Sequence edits in an antibody Fv modelled against thiamine diphosphokinase

The target is thiamine diphosphokinase from Fusobacteriaceae.

Target sequence: MMTKAFIFLNGDFPDCKDFYSNLNINTEHLFCADGGAKKALELNYIPKEVWGDFDSLDQISLDLLKSNNVTIKKFNKDKDFTDGELLISYVTSLNYDEIYIIGGLGGRIDHMLTNINLIFKYKNIIFIDRSEKLFLVTSNFILKNNLNKRISFIPFSDTIENLTLEGFFYPLKNHTLKRGDSTCLSNIITSEEAFISFSSGKLLGALSLD

Starting Fv, numbered sequentially along each chain: VH: QVQLQESGAELVRPGASVKLSCKASGYTFILYLMNWVKQRPGQGLEWIGNIFPGAGLTNYNQKFKDKATLTVDKSSNTAYIQLSSPTSEDSAVYYCTRQDSFDDYWGQGTTLTVSA VL: DIQLTQSPALMSASPGEKVTMTCSASSSVNRMYWYQQKPRSSPKPWIYLTSNLDSGVPARFSGSGSGTSYSLTISSMEAEDAATYYCQQLSLGRMTFGGGTKLELK

Here is the predicted structure of the unmutated complex.
Amino acid sequence: MMTKAFIFLNGDFPDCKDFYSNLNINTEHLFCADGGAKKALELNYIPKEVWGDFDSLDQISLDLLKSNNVTIKKFNKDKDFTDGELLISYVTSLNYDEIYIIGGLGGRIDHMLTNINLIFKYKNIIFIDRSEKLFLVTSNFILKNNLNKRISFIPFSDTIENLTLEGFFYPLKNHTLKRGDSTCLSNIITSEEAFISFSSGKLLGALSLD
Amino acid sequence: QVQLQESGAELVRPGASVKLSCKASGYTFILYLMNWVKQRPGQGLEWIGNIFPGAGLTNYNQKFKDKATLTVDKSSNTAYIQLSSPTSEDSAVYYCTRQDSFDDYWGQGTTLTVSA
Amino acid sequence: DIQLTQSPALMSASPGEKVTMTCSASSSVNRMYWYQQKPRSSPKPWIYLTSNLDSGVPARFSGSGSGTSYSLTISSMEAEDAATYYCQQLSLGRMTFGGGTKLELK
């Protein structure tokens, strides 16, 4: 069984309850920043751990966390890293197979861009919101059960060498994709198992969930 | 280049507290768990515990919770293991290691000898 | 706590022989790690995520398995492969090691 962690950060959270129920969040593996903890409690999730200074939480929320023996931690002050990145780095160090991050997309573009770059630093993190799922595409990658969905492949290195796409409406074979090229935007998955390979580079996958 | 440099061999008497060190370089110390592993002569590897330097958060193997204390000094990128009331059973090589799903780095090991 | 049992504890192989050693977990795990250790040396990462060879590991090594049963295989024994091999699991910030398989050159 694949081990999954869930992180609620401090950003924008989808309002649709179906979004959360479809994730099948196991709250024994739910980690929250301050704002994320408030959202978790609104959804009737008791998180495993909450990290932050708690200035943004009301007393009722704090009492509920304490009564449920939730681990409540503060980061040591560090001017080089945000509380969000420290939480991501900690959860990543716990060796989960996948780490889903909610509340990390949307809002200010500069924050979103900073968060997206963490995918190449913490390779098993997945940003997800109502409309999209962002993840690292490894050099031999299989997409399963995403038939007819729109996907974009975005280079985060100067080149992606020998990019091959099989099971897509716009297939590729041994293509060199350069940073700034829009060639791989808005492809469509046409197979139950779609295959991506390349020999070198940093590649981001952006899967539409609409 | 990631390097984990452990302190030199130690010879101590039973009951004399001892503190071993592991100096990290080549990566951002506060972002990764540091693990400690014990190996007695001719025996296998035992996980002692770890510490997350960014928050000082520790996890211990239950067997070692009353024996070992893990700390860090963020300013020197150094992790420490302190062993309370050492006995001959604590004579071993102690390794620090930084391991995640994809990357795995080990120190050279520190030999501790506890002799009467 | 997941317990790992390695088998055999000790084995010998002649140059050119195929070597297989096993690691059994007390409950299902998703992945296994392997280390090679020679005398007076720290353990060296050897195989990660069940089947991926670490940097510098010869191609004659392979790892496989799932659930509770994992193995390390050497397709053709060489003298330098004589060492002790440990399996390890990582889960939820905790480590567990197997007892080791000592492989000797016959």
């Amino acid at each position: 069984m694949m081990t999954k962690a869930f992180i609620f950060l401090n950003g924008d959270f989808p309002d649709c309850k179906d979004f959360y129920s479809n994730l099948n969040i196991n709250t024994e593996h739910l980690f929250c920043a301050d704002g994320g903890a408030k959202k978790a409690l609104e959804l009737n999730y008791i998180p495993k751990e909450v990290w932050g200074d708690f200035d943004s939480l009301d007393q009722i929320s704090l009492d509920l966390l304490k009564s449920n023996n939730v681990t409540i931690k503060k980061f040591n002050k560090d001017k080089d890293f945000t509380d969000g990145e420290l939480l991501i780095s900690y959860v990543t160090s716990l060796n989960y197979d996948e780490i889903y991050i909610i509340g990390g997309l949307g809002g200010r573009i500069d924050h979103m861009l900073t968060n997206i770059n963490l995918i190449f630093k913490y390779k098993n993190i997945i940003f997800i919101d109502r409309s999209e799922k962002l993840f690292l595409v490894t050099s031999n990658f299989i997409l399963k059960n995403n038939l007819n969905k729109r996907i974009s492949f975005i280079p985060f290195s100067d080149t992606i060498e020998n990019l091959t796409l099989e099971g897509f409406f716009y297939p590729l074979k041994n293509h060199t994709l350069k940073r700034g090229d829009s060639t791989c935007l808005s492809n469509i998955i046409t197979s139950e198992e779609a295959f991506i390979s390349f020999s070198s580079g940093k590649l981001l996958g952006a899967l539409s969930l609409d | 280049q990631v390097q984990l440099q452990e302190s030199g061999a130690e010879l101590v008497r039973p009951g004399a507290s001892v503190k071993l060190s592991c100096k990290a370089s080549g990566y951002t110390f506060i972002l990764y768990l540091m693990n400690w592993v014990k190996q007695r002569p001719g025996q296998g590897l035992e996980w002692i515990g770890n510490i997350f330097p960014g928050a000082g958060l520790t996890n211990y193997n239950q067997k070692f919770k009353d024996k070992a204390t893990l700390t860090v000094d963020k300013s020197s990128n150094t992790a420490y293991i302190q062993l309370s009331s050492p006995t001959s059973e604590d004579s071993a090589v102690y390794y620090c290691t930084r391991q995640d799903s994809f990357d795995d780095y080990w120190g050279q090991g520190t030999t501790l000898t506890v002799s009467a | 706590d997941i317990q790992l049992t390695q088998s055999p504890a000790l084995m010998s192989a002649s140059p050119g022989e195929k070597v297989t050693m096993t690691c059994s977990a007390s409950s299902s795990v998703n992945r296994m790690y392997w280390y090679q250790q020679k005398p007076r040396s720290s353990p060296k990462p050897w195989i990660y995520l069940t089947s991926n060879l670490d940097s510098g590991v010869p191609a004659r090594f392979s790892g496989s398995g799932s659930g509770t049963s994992y193995s390390l295989t050497i397709s053709s024994m060489e003298a330098e492969d004589a060492a002790t091999y440990y399996c390890q699991q990582l889960s939820l910030g905790r480590m567990t090691f197997g007892g080791g398989t000592k492989l000797e050159l016959k």

None of these binders has been made or assayed, and all structures and binding effects are predictions.

Step 1 applies heavy I30V/L31I to the starting design, the initial baseline. Heavy Ile30 rests against target Asp78 and Phe81, and heavy Leu31 against target Phe81 and Ser89. The pair is predicted to make binding less potent. No reliable pose emerges, so disturbed packing around target Phe81 is only a possibility.

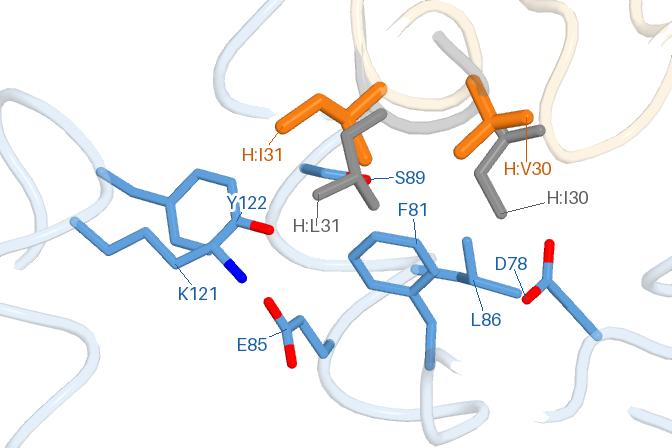
Heavy I30V/L31I near target Asp78, Phe81 and Ser89, with old side chains gray, new ones orange and target residues blue. Dashes in these pictures mark polar contacts in a single prediction; the text counts only contacts that most of the models share.

Step 2 combines heavy L31K/S101A with light R31N. Heavy Leu31 contacts target Phe81 and Ser89, heavy Ser101 grazes target Asn95 and Tyr96, and light Arg31 forms a salt bridge with target Asp97 and a hydrogen bond to the Asn95 backbone. Predicted affinity is greatly diminished versus the baseline. The pose is uncertain, and no single edit can be blamed.

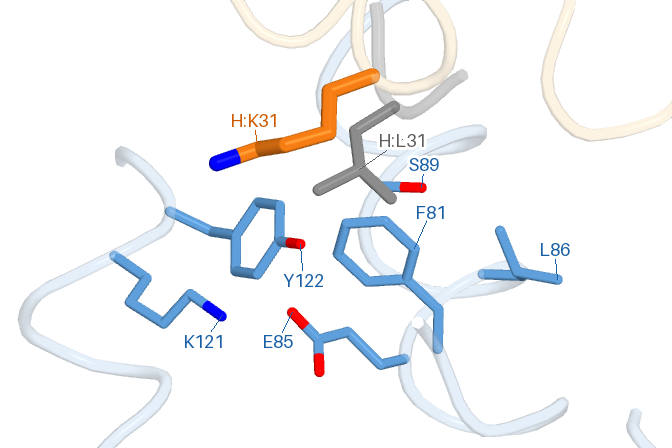
Heavy L31K near target Phe81, Glu85, Leu86 and Ser89.

Step 3 makes heavy L33K/A55I and light S91L. Heavy Leu33 lies against target Ser93, heavy Ala55 against target Trp51, and light Ser91 brushes target Leu94. With these edits the Fv becomes a tighter binder in the model, and all three enter the baseline. Heavy Lys33 adds a hydrogen bond to target Ser93, heavy Ile55 offers target Trp51 a larger nonpolar surface, and light Leu91 remains peripheral. Heavy Leu31 and Phe52 both gain contact with target Leu86, while a few contacts elsewhere lapse. The new bond and altered packing may both help, but their shares are unresolved.

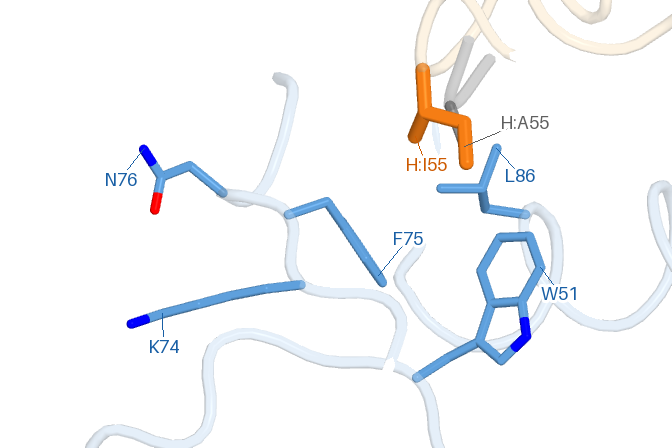
Heavy A55I near target Trp51, Phe75 and Leu86.

Step 4 is light L92V, where the leucine makes a backbone-to-backbone hydrogen bond with target Leu94. The edit is expected to render the binder far less potent than the baseline. The complex cannot be placed with confidence. Valine branches close to the main chain and might distort the loop making this bond.

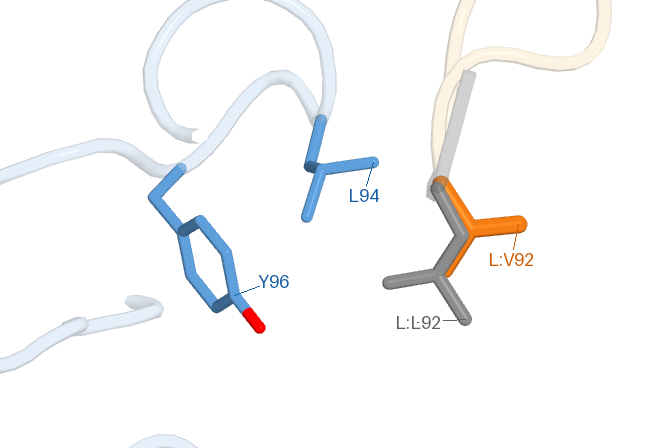
Light L92V beside target Leu94 and Tyr96.

Step 5 joins heavy I30N/F102Y with light Y33E. Heavy Ile30 touches target Phe81, heavy Phe102 touches target Lys123 and Asn124, and light Tyr33 has no consistent target contact. Computed affinity falls sharply, and no dependable pose remains. All three edits add polarity, which could weaken packing at the interface or within the Fv.

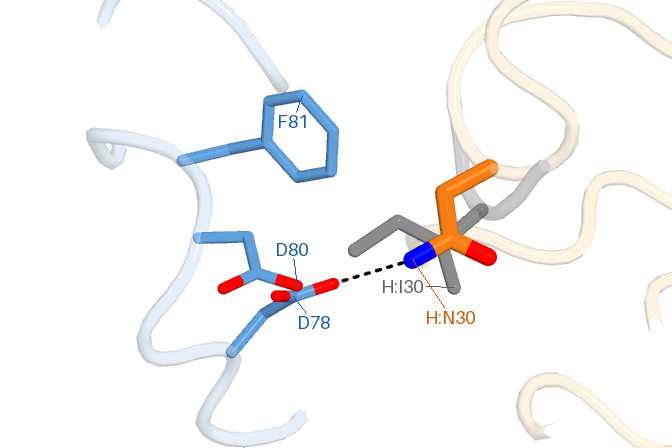
Heavy I30N near target Asp78, Asp80 and Phe81.

Step 6, light L92N, again alters the residue whose backbone bonds to target Leu94. Once it is introduced, the Fv is modelled as a much weaker binder, with no settled pose. Asparagine branches where leucine does, so branching alone cannot explain both results here. Leucine's nonpolar bulk and shape may together position the loop.

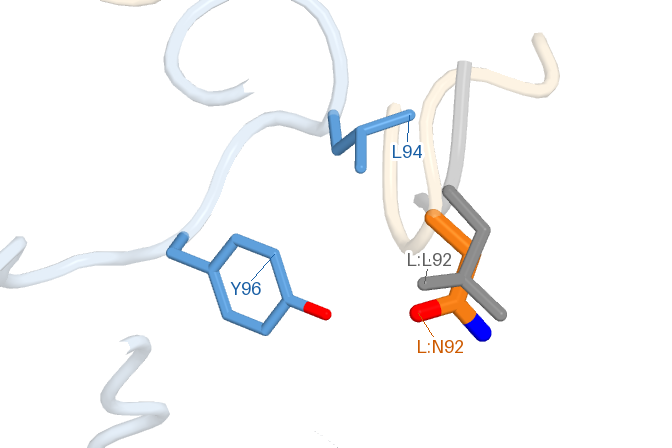
Light L92N beside target Leu94 and Tyr96.

Step 7 is light G93S, at a glycine that skims target Ser93, Leu94 and Asn95. Predicted potency drops far below the baseline, and the pose is unresolved. The loop may need glycine's backbone freedom or lack room for a side chain.

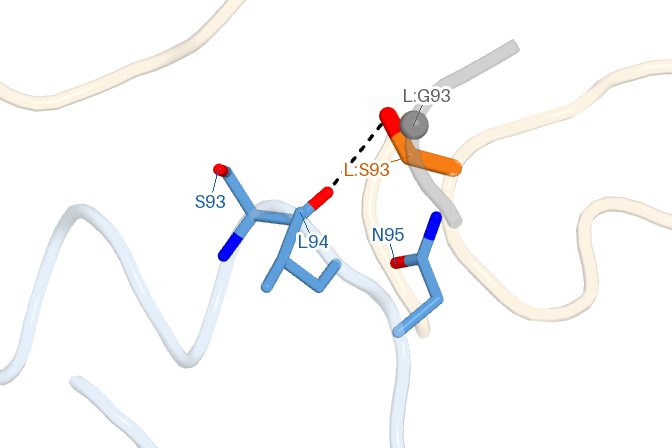
Light G93S beside target Ser93, Leu94 and Asn95.

Step 8 applies light R31E/L90N. Light Arg31 pairs with target Asp97, and light Leu90 leans on target Asn95. Affinity is strongly diminished in the prediction, which gives no trustworthy pose. Repulsion between the glutamate and target Asp97 is plausible, although the second edit may contribute.

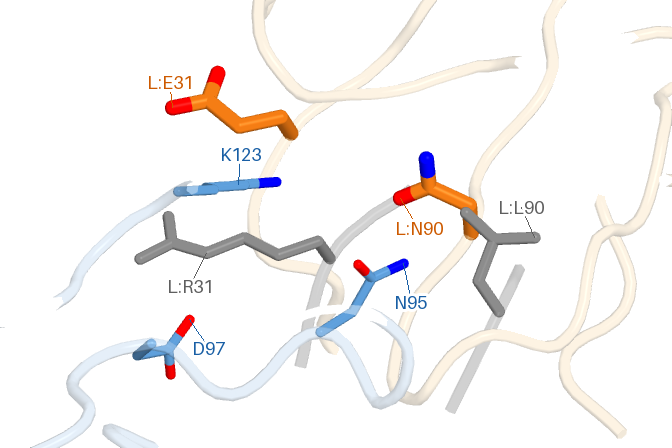
Light R31E/L90N near target Asn95, Asp97 and Lys123.

Step 9 is heavy L31G. The leucine sits among target Phe81, Glu85, Leu86 and Ser89, and its backbone hydrogen-bonds to the last of these. The Fv is predicted to become a much weaker binder. No convincing pose survives, probably because glycine leaves this patch unfilled and loosens the loop.

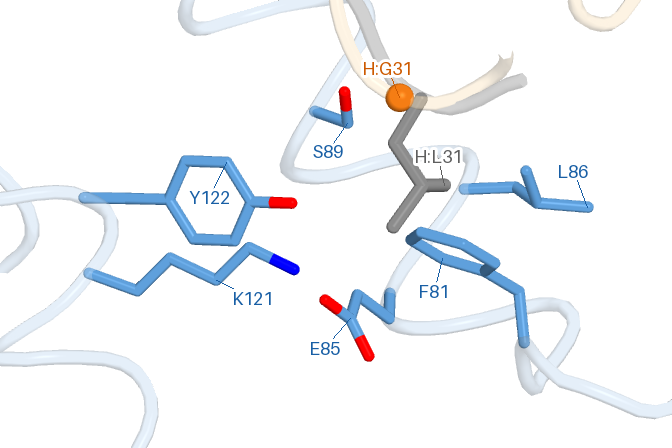
Heavy L31G near target Phe81, Glu85, Leu86 and Ser89.

Step 10, light N30K, replaces an asparagine that hydrogen-bonds to target Thr3, Asp97 and the Asn95 backbone. The edit is computed to make binding far less potent. The lysine bonds only to the backbone of target Met1, and heavy Ser101 loses its bond to target Asn95. New contacts elsewhere do not compensate, suggesting that this site needs a compact amide more than a positive charge.

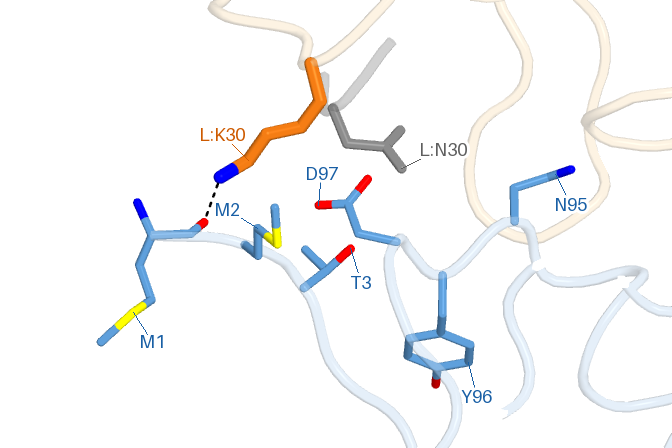
Light N30K near target Met1, Thr3, Asn95 and Asp97.

Step 11 is heavy F52Q, at a ring nestled against target Trp51, Leu86 and Tyr90. Modelled affinity is greatly diminished, and the binding mode becomes uncertain. A flexible, polar glutamine is probably a poor substitute in this hydrophobic, aromatic cluster.

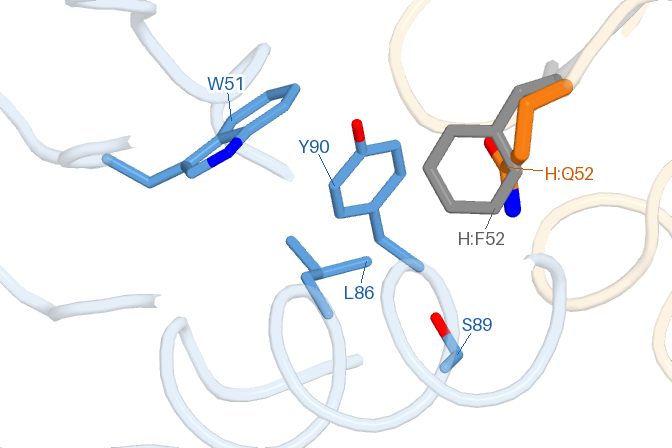
Heavy F52Q near target Trp51, Leu86 and Tyr90.

Step 12 combines heavy L31I/L57I/S101Y. Heavy Leu31 occupies the patch around target Phe81 and Leu86, heavy Leu57 meets target Lys73 and Tyr90, and heavy Ser101 hydrogen-bonds to target Asn95. The result is a much weaker predicted binder. Heavy Ile31 trades target Glu85 and Leu86 for Lys121 and Tyr122, heavy Ile57 adds target Trp51, and heavy Tyr101 bonds to target Asp97 instead. Heavy Phe52 loses target Trp51 and Leu86, so the combination may pull the Fv away from its favored hydrophobic packing.

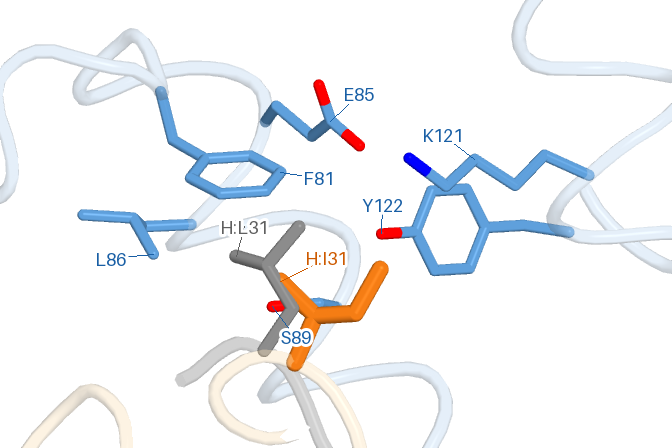
Heavy L31I near target Phe81, Ser89, Lys121 and Tyr122.

Step 13 makes heavy S101L and light N30Y/G93M. Heavy Ser101 bonds to target Asn95, light Asn30 to target Thr3, Asn95 and Asp97, and light Gly93 grazes target Ser93 to Asn95. The set is expected to leave the binder far less potent, and it yields no credible pose. Three bulkier side chains may crowd the region around target Asn95 and disrupt its hydrogen bonds.

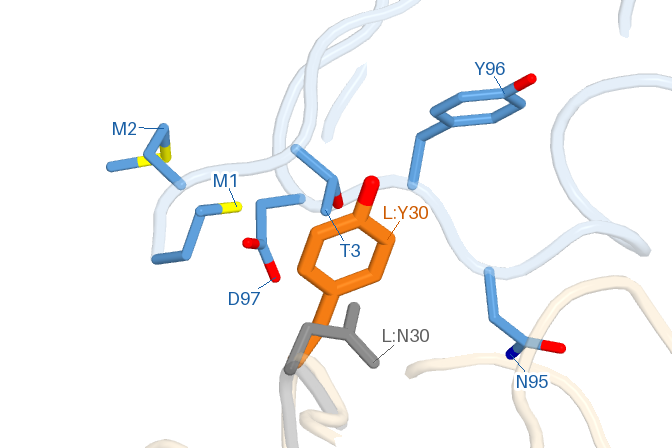
Light N30Y, laid onto the earlier design's pose, near target Thr3, Asn95 and Asp97.

Step 14 is light L90T, where the leucine rests on target Asn95. Predicted affinity is diminished versus the baseline. The threonine hydrogen-bonds to target Asn95 through both backbone and side chain, and light Arg31 gains a bond to the target Tyr96 backbone. These contacts do not explain the decline, though packing by a longer side chain may be worth more here.

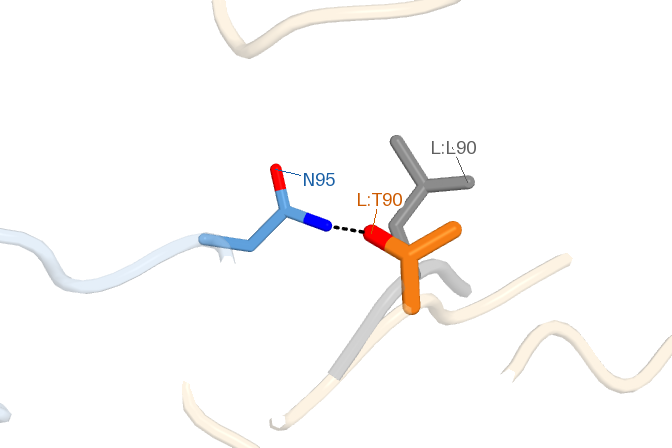
Light L90T beside target Asn95.

Step 15, heavy L57E, changes a leucine lying against target Lys73 and Tyr90. The Fv becomes a tighter binder in the model, and the edit joins the baseline. The glutamate forms a salt bridge with target Lys73 and a hydrogen bond with Tyr90 while still lying against its ring. Heavy Lys33 also gains contact with target Tyr90, and heavy Ile55 with target Lys73. The carboxylate probably satisfies polar groups that leucine could only cover.

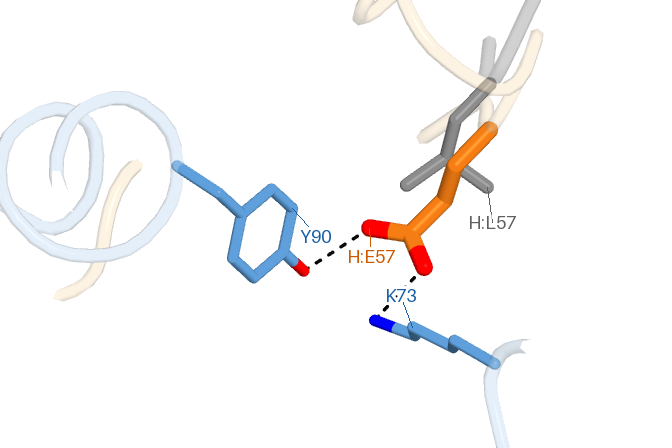
Heavy L57E beside target Lys73 and Tyr90.

Step 16 is light N30D, at the amide linking target Thr3, Asp97 and the Asn95 backbone. The edit is predicted to render binding less potent. The aspartate bonds to target Thr3 but loses the other two hydrogen bonds and sits close to the like charge of target Asp97. With shape preserved, the missing donor and the repulsion are the likely causes.

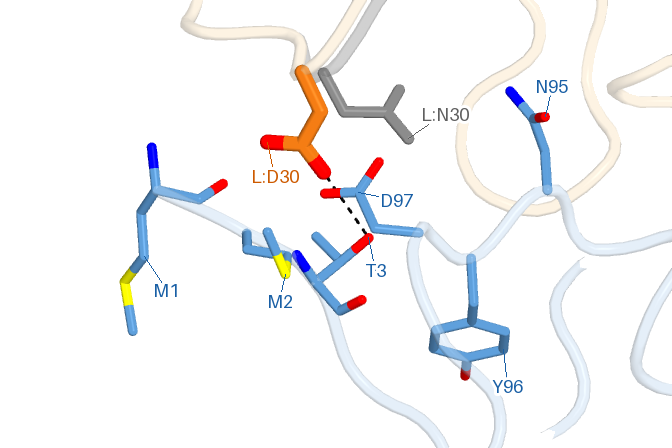
Light N30D near target Thr3, Asn95 and Asp97.

Step 17 applies light R31N/L90R. Light Arg31 holds a salt bridge to target Asp97, and light Leu90 contacts target Asn95. Computed affinity improves over the baseline, and both edits are kept. Light Asn31 hydrogen-bonds to target Asp97, and light Arg90 maintains the packing against target Asn95. The contacts do not account for the gain or separate the edits, but the salt bridge appears dispensable in this combination.

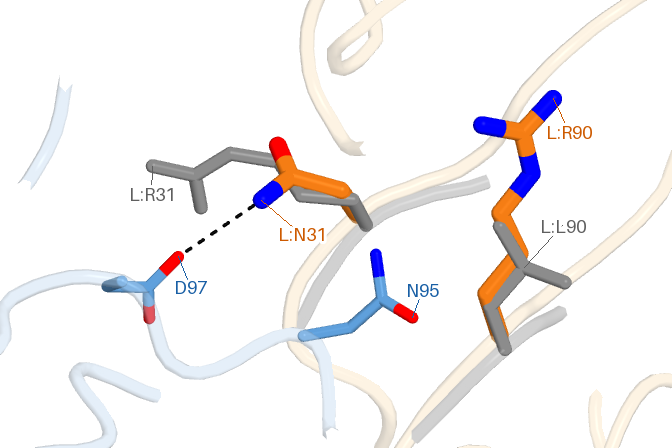
Light R31N/L90R beside target Asn95 and Asp97.

The best design carries heavy L33K/A55I/L57E and light R31N/L90R/S91L. It has a confidently modelled interface and is predicted to bind far better than the starting Fv.

Final Fv: VH: QVQLQESGAELVRPGASVKLSCKASGYTFILYKMNWVKQRPGQGLEWIGNIFPGIGETNYNQKFKDKATLTVDKSSNTAYIQLSSPTSEDSAVYYCTRQDSFDDYWGQGTTLTVSA VL: DIQLTQSPALMSASPGEKVTMTCSASSSVNNMYWYQQKPRSSPKPWIYLTSNLDSGVPARFSGSGSGTSYSLTISSMEAEDAATYYCQQRLLGRMTFGGGTKLELK

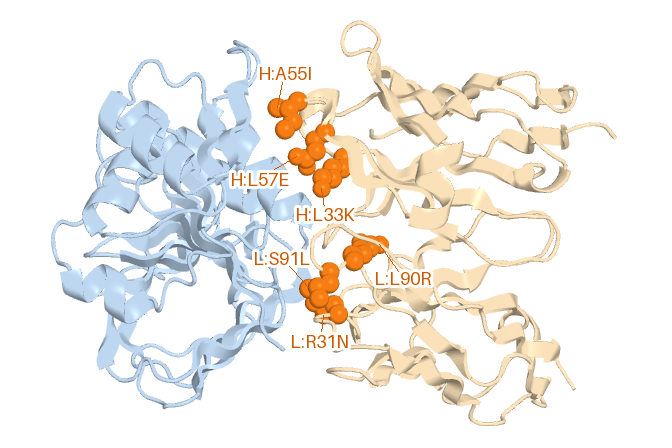
The final complex, with the target pale blue, the binder pale orange and side chains that differ from the start as orange spheres.

The predictions favor a heavy chain that covers the target's hydrophobic surface, with Leu31 on target Phe81 and Leu86, and aromatic Phe52 on target Trp51, Leu86 and Tyr90. Beside these, acidic heavy Glu57 suits target Lys73 and Tyr90. Heavy Lys33 at target Ser93 and heavy Ile55 at target Trp51 are favored as part of a group. On the light chain, the models prefer the neutral amide of Asn30 among target Thr3, Asn95 and Asp97, and Leu92 and Gly93 for backbone pairing with target Leu94. They also favor light Asn31 at target Asp97 together with a long side chain, light Arg90, against target Asn95. They disfavor stripping the side chain from heavy Leu31, making heavy Phe52 polar, placing acids near target Asp97, and altering light Asn30, Leu92 or Gly93.